Substitutions in an antibody Fv against a Pleosporales DUF1330 protein

The target is a DUF1330 domain-containing protein from Pleosporales: MSSPSSSPPEIKLNVEVLQSLLATYPKDKPVHMLNLLRYRPSALYTSPSTTDTNTSDCTGYVAYHECYLPALRPILAEIGVEIVFMGIARAGLLEGSDQWDEVLIVRYPGIETFKRMSESERYQREAGVHRSAAVGGHMLIPMEVE

The starting Fv, numbered sequentially along each chain, is: VH: QVQLQESGPGLVKPSETLSLTCTVSGGSISGGNQRWGWIRQPPGKGLEWIGSIFFSKRTSYNPSLKSRVTISVDTSKNQFSLKMNSMTAADTAVYYCAREVYTELPGGRRTYVRATDYWGQGTLVTVSS VL: QSALTQPPSVSGAPGQRVAISCTGSSASFLFSNRVHWYQQLPRTAPKLLIYGNDERPSGVPDRFSGSQSGTSASLVITGLQPEDEADYFCQSDDFETPSNVFGTGTKVTVL

This is the structural model for those sequences.
């Protein structure tokens, strides 16, 4: 499937952590998902039949902003999920800091909402393929408002 | 050096559909990191973005016009097109096709801004009976 | 479509400095610091003059400069020349959707 010579390993959810959150996180409490993103220099699509157009010639940033977010936003609107922050990541001020390209904070009404969206066939087919093509490195950290 | 040229009728009757085509030369319409858009300017007034298309699939439209606008691409002709339904006198304007390009910010980041770097010369469309 | 607010006109004599403001509502500027400027000479198409607040494309003289602070951006022309007489439009790209917002436009008159 993926080419190991041209991309980092695929990033996958930690199923044990997600199950622990589903069991222990307050059911109706909003969760803010911190996304630290590192875009691929070139978007990496592994199947040409996943889109109607050739998007393999664009950068990861462009694939994220032109393909992923436009596909994602209608899905988010239907389930009450909101992007509450988006910002360019500058170089870290501390020695040894990782380099990131962009930061998003996404507010979900509850952790179950995140699970249902991320596992839905619609999300994976319509949006998820673009995210995988665009993002070469990622941290996804659930945050609980104090 | 990318060049864009609008073509289509200069006169449209009220309630009819405007159809314009933009021919791109000096570059491929299929390249990544760019969008192809339509902007209009009523005589003596400002610029209004109509919509843009990323390749031949993903469109984005001005919400105030979305219900009556369609933008499409013909990659074999290196062209993109605008259809706008239900024209009225208020739609009389110069119509521009344009290229939007993602330009990387300084400092070597893979983060881009989107600006319109090439414009067609514009074509006046008058809506009159 | 929301517009960015610009003064309708500014004027100056040759050699002088003029500044054009571009003021957004909170939505246009909160999550984007990326203002672009276009010059439209009489009876011509607009031309990209400044992108990303302060970057000049190749061929644009260094007497044109841009800046952005808070909900306001500015285009400055120093050493004003007769050929600078034109309409100037700001534009901001919208991070919420891949859409565009143009400013109301400013006519620069060279006296």
């Amino acid at each position: 499937m993926s080419s190991p010579s041209s991309s980092p390993p695929e990033i996958k959810l930690n199923v044990e952590v997600l199950q622990s959150l589903l069991a222990t996180y307050p059911k109706d409490k909003p969760v803010h998902m911190l996304n630290l993103l590192r875009y691929r220099p070139s978007a990496l699509y592994t199947s040409p039949s996943t889109t109607d157009t050739n998007t393999s010639d664009c950068t990861g940033y462009v694939a994220y902003h032109e393909c992923y977010l436009p596909a994602l936003r209608p899905i988010l609107a239907e389930i009450g999920v909101e992007i509450v922050f988006m910002g360019i990541a500058r170089a870290g001020l501390l020695e040894g800091s990782d380099q990131w390209d962009e930061v998003l904070i996404v507010r979900y009404p509850g952790i179950e909402t995140f699970k249902r969206m991320s596992e839905s066939e619609r999300y994976q087919r319509e949006a998820g393929v673009h995210r995988s093509a665009a993002v070469g490195g990622h941290m996804l950290i659930p945050m609980e408002v104090e | 050096q990318v060049q864009l040229q609008e073509s289509g009728p200069g006169l449209v009757k009220p309630s009819e559909t405007l159809s314009l085509t933009c021919t791109v030369s000096g570059g491929s319409i299929s390249g990544g990191n760019q969008r192809w858009g339509w902007i209009r300017q009523p005589p003596g007034k400002g610029l209004e973005w109509i919509g843009s298309i990323f390749f031949s699939k993903r469109t984005s439209y001005n919400p105030s016009l979305k219900s009556r606008v369609t933008i499409s691409v013909d990659t074999s002709k290196n062209q993109f097109s605008l259809k706008m339904n239900s024209m009225t006198a208020a739609d009389t304007a110069v119509y521009y096709c344009a290229r939007e390009v993602y330009t990387e910010l300084p400092g070597g980041r893979r983060t881009y801004v989107r600006a319109t770097d090439y414009w067609g010369q514009g074509t006046l469309v008058t809506v009159s009976s | 479509q929301s517009a960015l607010t610009q003064p309708p006109s500014v004027s100056g004599a040759p050699g002088q400095r003029v500044a054009i403001s571009c003021t957004g509502s909170s939505a246009s500027f909160l999550f984007s610091n990326r203002v672009h400027w276009y010059q439209q000479l009489p009876r011509t198409a607009p031309k990209l003059l400044i992108y990303g607040n302060d970057e000049r494309p190749s061929g644009v003289p260094d007497r044109f400069s841009g800046s952005q602070s808070g909900t306001s951006a500015s285009l400055v022309i120093t050493g004003l020349q007769p050929e600078d007489e034109a309409d100037y439009f700001c534009q901001s790209d919208d991070f919420e959707t891949p859409s565009n917002v143009f400013g109301t436009g400013t006519k620069v008159t060279v006296l």

All structures and binding effects here are computed rather than measured, and may be mistaken.

Does the VH G32→T/VL E96→D variant gain or lose affinity compared with the starting design? It is predicted to lose affinity, so the start remains our reference, the best design so far. VH T32 rests against target D57, which glycine only grazed, and VL D96 trades a backbone hydrogen bond to target R73 for a salt bridge. But the binder shifts, and VH N33 and F54 leave target V62, which may outweigh those gains.

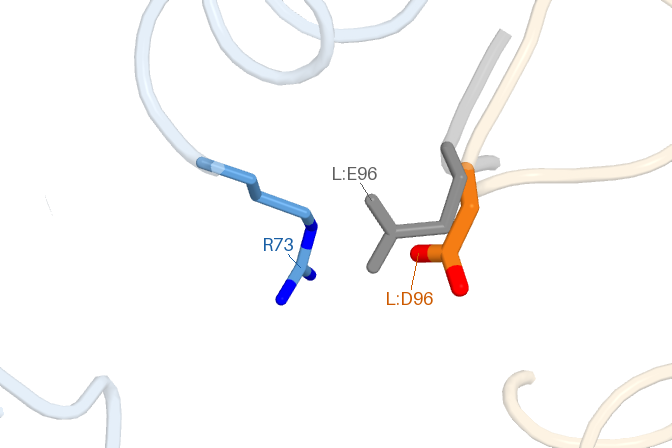
VL E96→D beside target R73, with the old binder laid onto the new pose, the old side chain gray, the new one orange and target residues blue. Here and below, any dashes link polar atoms that lie close in one sampled model; only those that persist from model to model count as bonds in the text.

Does VH G108→L tend to improve or spoil binding? It tends to improve predicted binding, and becomes the reference. This CDR-H3 glycine had no steady contact, whereas leucine lies against target I88 and R90, plausibly covering nonpolar surface. Nearby, the salt bridge to target D101 passes from VH R110 to VH R109.

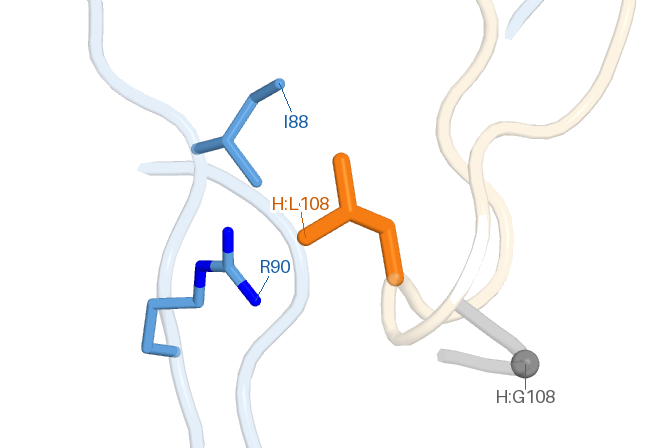
VH G108→L with target I88 and R90, the old binder overlaid on the new pose.

Does VH R35→N show enhanced affinity over the reference? No, the computed affinity is greatly diminished. The CDR-H1 arginine forms a salt bridge with E66 on a target helix. Asparagine, shorter and neutral, finds no lasting partner, and the pose moves, suggesting that this charge pair helps position the binder.

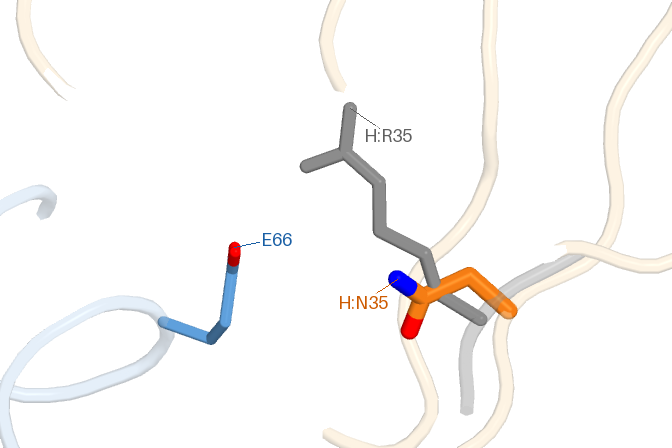
VH R35→N beside target E66.

Is VH G32→R/VH Y112→P a stronger binder? No, it is modelled as far weaker. VH R32 settles against target D57 and C58. VH P112 still touches target Y61 but gives up tyrosine's backbone hydrogen bond to it and the contact with target T59, while VH L108 loses its packing. Proline's rigid ring and missing amide hydrogen may disturb CDR-H3, though either substitution could be responsible.

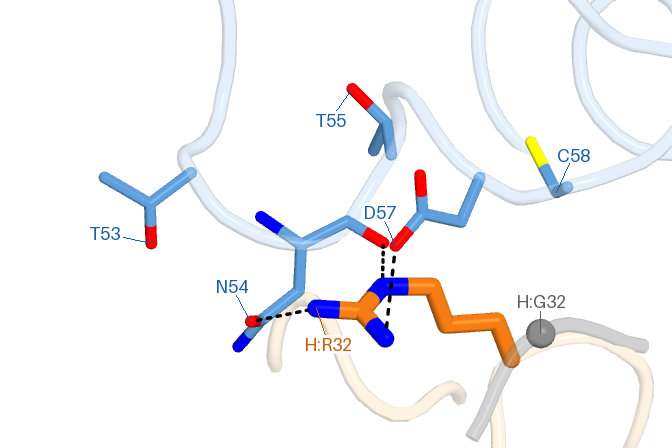
VH G32→R near target N54, T55, D57 and C58.

After VH F55→P, does the binder attach better than before? No, it is expected to attach much less well. The CDR-H2 phenylalanine lies against N54 and T55 in a target loop, while proline merely brushes target D57. The binder moves, and VH N33 loses its hydrogen bond to the backbone of target T59. Lost packing and a constrained backbone may both contribute.

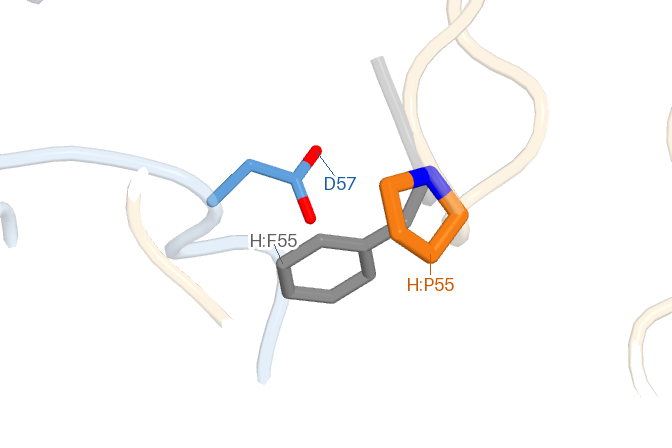
VH F55→P beside target D57, the old binder overlaid on the new pose.

Would VH Y102→R/VH R110→A gain or lose affinity? It loses a great deal of predicted affinity. In the reference, VH Y102 sits against target Y61, V62 and E66 and hydrogen-bonds to E66, while VH R110 touches target P41 and bonds to the backbone of target Y39. The variant cannot be placed reliably, so we know what is removed but not what replaces it.

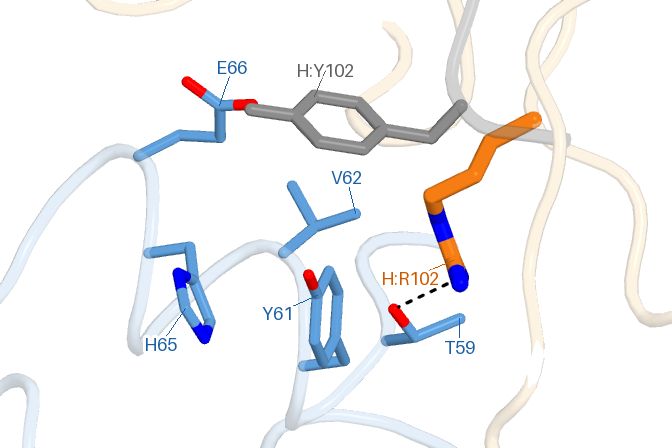
VH Y102→R with target Y61, V62, H65 and E66.

Can you tell whether VH R58→Y/VH Y102→N improves or spoils binding? It spoils it badly in the prediction. Gone are the arginine that bonds to the backbone of target E66 and touches target P70, and again the tyrosine on the helix. No trustworthy pose emerges. That both steps remove VH Y102 suggests it matters, although neither changes it alone.

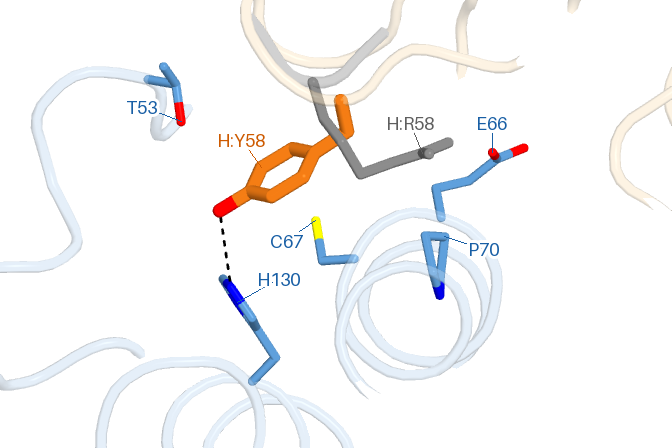
VH R58→Y with target E66, C67 and P70.

Is affinity enhanced by VH F55→I? No, it is predicted to be sharply diminished. Isoleucine is hydrophobic too, yet it contacts target D57, with a backbone hydrogen bond, instead of target N54 and T55. In the shifted pose, neighbouring VH F54 leaves target C58 and V62. Hydrophobicity alone seems insufficient, and branching so near the backbone may fit poorly.

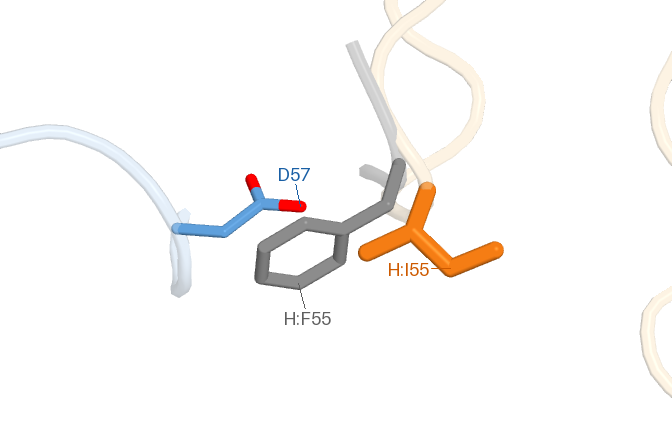
VH F55→I beside target D57, the old binder overlaid on the new pose.

Does VH G32→N on its own make a stronger binder? No, the prediction is a weaker one. Asparagine goes beyond glycine's faint contact, lying against target D57 and hydrogen-bonding to the backbone of target S56. However, the binder repositions and VH N33 loses target T59 and V62. The added contacts appear to come at the neighbour's expense.

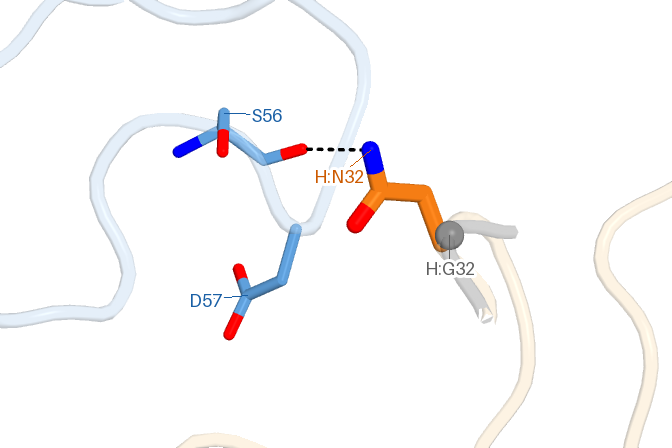
VH G32→N with target S56 and D57, the old binder overlaid on the new pose.

With VH G32→S/VH G107→S, does the binder attach better? No, it is computed to attach less well. VH S32 meets target D57 and C58 and bonds to the D57 backbone, while VH S107 loses glycine's glancing contact with target R90. VH F54 also leaves target C58, and VH T111 leaves target D101. These loops may need glycine's compactness or flexibility, but the two effects cannot be separated.

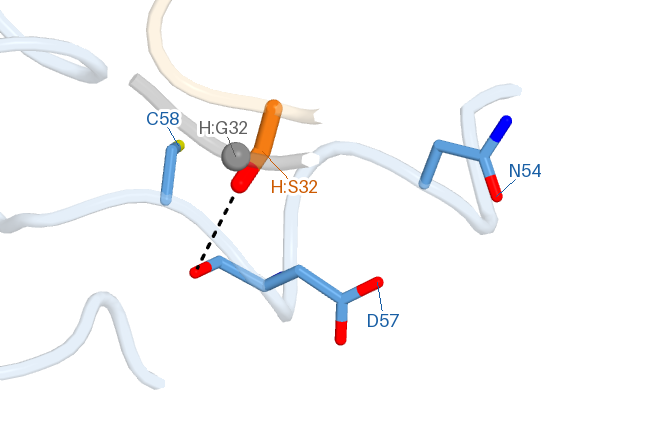
VH G32→S near target N54, D57 and C58.

Is affinity gained or lost with VH T111→V/VL F95→K? Predicted affinity is gained, and both substitutions join VH L108 in the reference. Valine keeps threonine's contacts with target Y61, I88 and D101, with a methyl replacing the hydroxyl. In CDR-L3, phenylalanine lay against target I83, F85 and M86 and made a backbone hydrogen bond to target R73; lysine instead touches and hydrogen-bonds to target Y61. VL E96 also gains a salt bridge to target R73. Better nonpolar packing, the new polar contacts, or both could explain the gain.

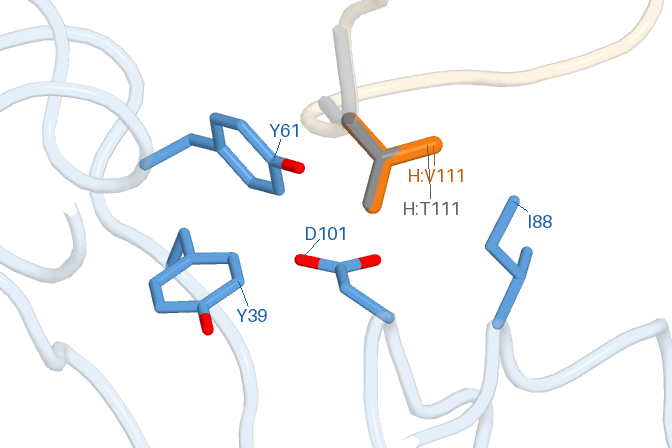
VH T111→V among target Y39, Y61, I88 and D101.

Would you expect VH R58→I to improve or spoil binding? It tends to spoil modelled binding, so arginine stays. Isoleucine still reaches target P70, but its side chain cannot hydrogen-bond to the backbone of target E66, which probably accounts for some of the loss. VH F55 also slips off target N54.

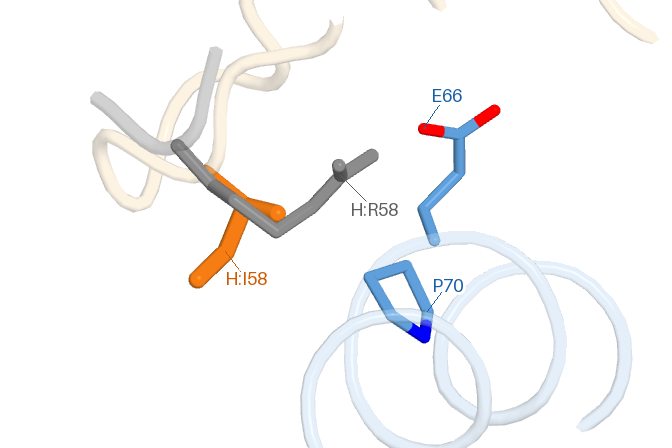
VH R58→I with target E66 and P70.

Does VH S56→T/VH R114→Y show enhanced affinity? No, predicted affinity falls steeply. VH T56 loses serine's contact with target D52 and only skims target C67, which VH F54 no longer touches. VH Y114 hardly reaches target E66, where arginine made a salt bridge. The lost charge pair is a plausible cause, though this step alone cannot establish that.

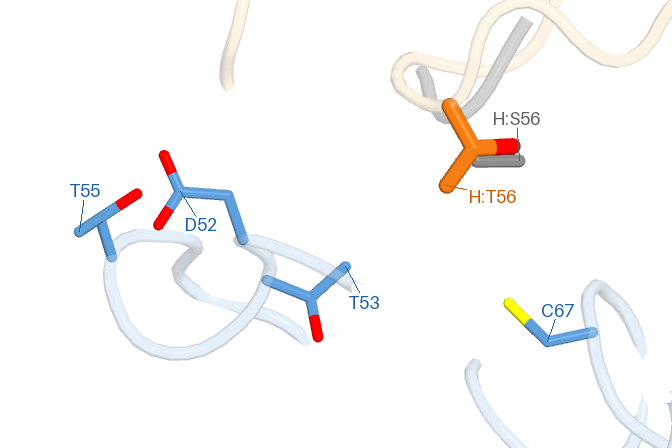
VH S56→T near target D52, T53, T55 and C67.

Is the VH R35→H/VL K95→V variant a stronger binder? No, it is predicted to be much weaker. Histidine hydrogen-bonds to target E66 but, being mostly neutral, does not reproduce arginine's salt bridge. Valine loses lysine's hold on target Y61 and just grazes target R73 and M86. Either could hurt, and the result agrees with the earlier cost of replacing VH R35.

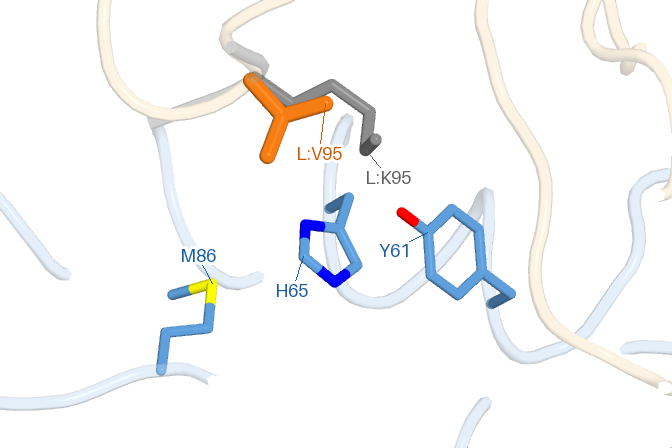
VL K95→V with target Y61, H65 and M86.

After VH S56→T alone, does the binder attach better? No, it is expected to attach about as before, and the reference keeps serine. The contact with target D52 disappears, while VH N33 gains a hydrogen bond to the backbone of target D57. Since threonine is tolerated, the large loss when it was paired with VH R114→Y points to that arginine and its salt bridge.

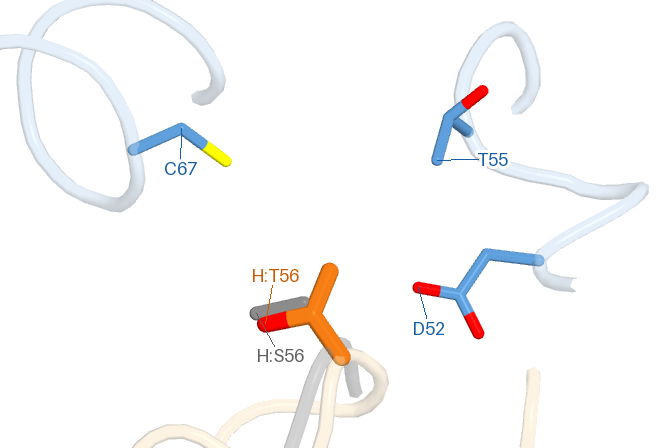
VH S56→T with target D52, T55 and C67.

Does VH F55→L gain or lose affinity? Neither; predicted affinity is conserved, and the reference is unchanged. Leucine keeps phenylalanine's contacts with target N54 and T55, although VH F54 loses target C67. An aromatic ring thus seems unnecessary. What appears to count is a shape that fits this loop, which proline and isoleucine did not supply.

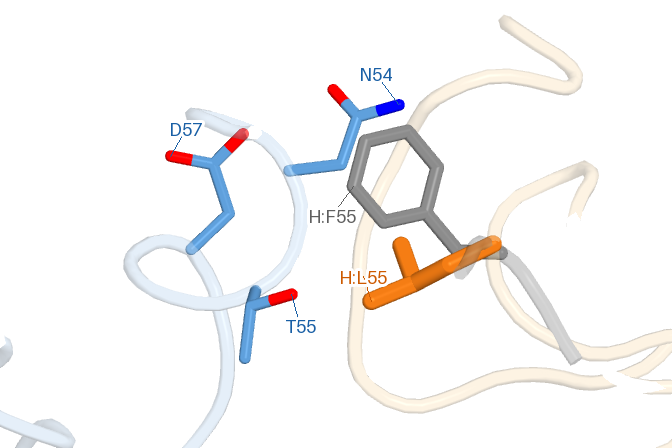
VH F55→L beside target N54, T55 and D57.

The best design overall carries VH G108→L/VH T111→V/VL F95→K and is predicted to bind far better than the start, with a confidently modelled interface: VH: QVQLQESGPGLVKPSETLSLTCTVSGGSISGGNQRWGWIRQPPGKGLEWIGSIFFSKRTSYNPSLKSRVTISVDTSKNQFSLKMNSMTAADTAVYYCAREVYTELPGLRRVYVRATDYWGQGTLVTVSS VL: QSALTQPPSVSGAPGQRVAISCTGSSASFLFSNRVHWYQQLPRTAPKLLIYGNDERPSGVPDRFSGSQSGTSASLVITGLQPEDEADYFCQSDDKETPSNVFGTGTKVTVL

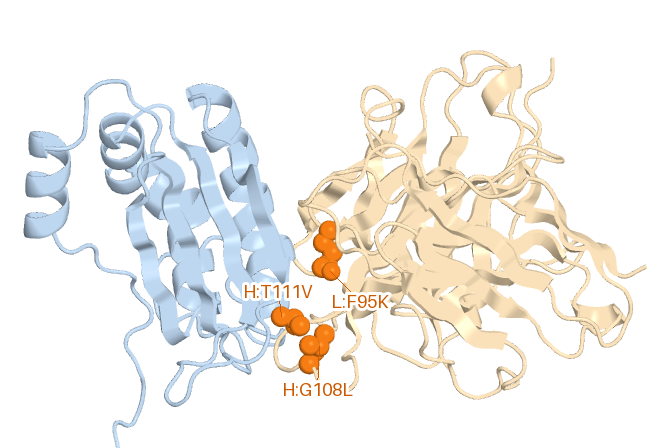
The final complex, with the target pale blue, the binder pale orange and the side chains that differ from the start as orange spheres.

What, then, does this target want from a binder? The predictions favor arginines around target E66, with VH R35 and R114 forming salt bridges and VH R58 bonding to its backbone. Aromatic side chains cover the helical surface around target Y61 and V62: VH Y102 and Y112, both changed only alongside other substitutions, and VH F54, which is untested. VH position 55 suits phenylalanine or leucine against target N54 and T55, and VH position 108 suits leucine against target I88 and R90. VH V111 and VL K95 are favored as a pair around target Y61.

The predictions argue against removing those positive charges, placing proline or isoleucine at VH position 55, or replacing VH G32, since every variant with a side chain there fares worse. On this surface, an added contact seems a poor bargain when it pulls VH N33 or F54 away from the target's C58 to V62 stretch.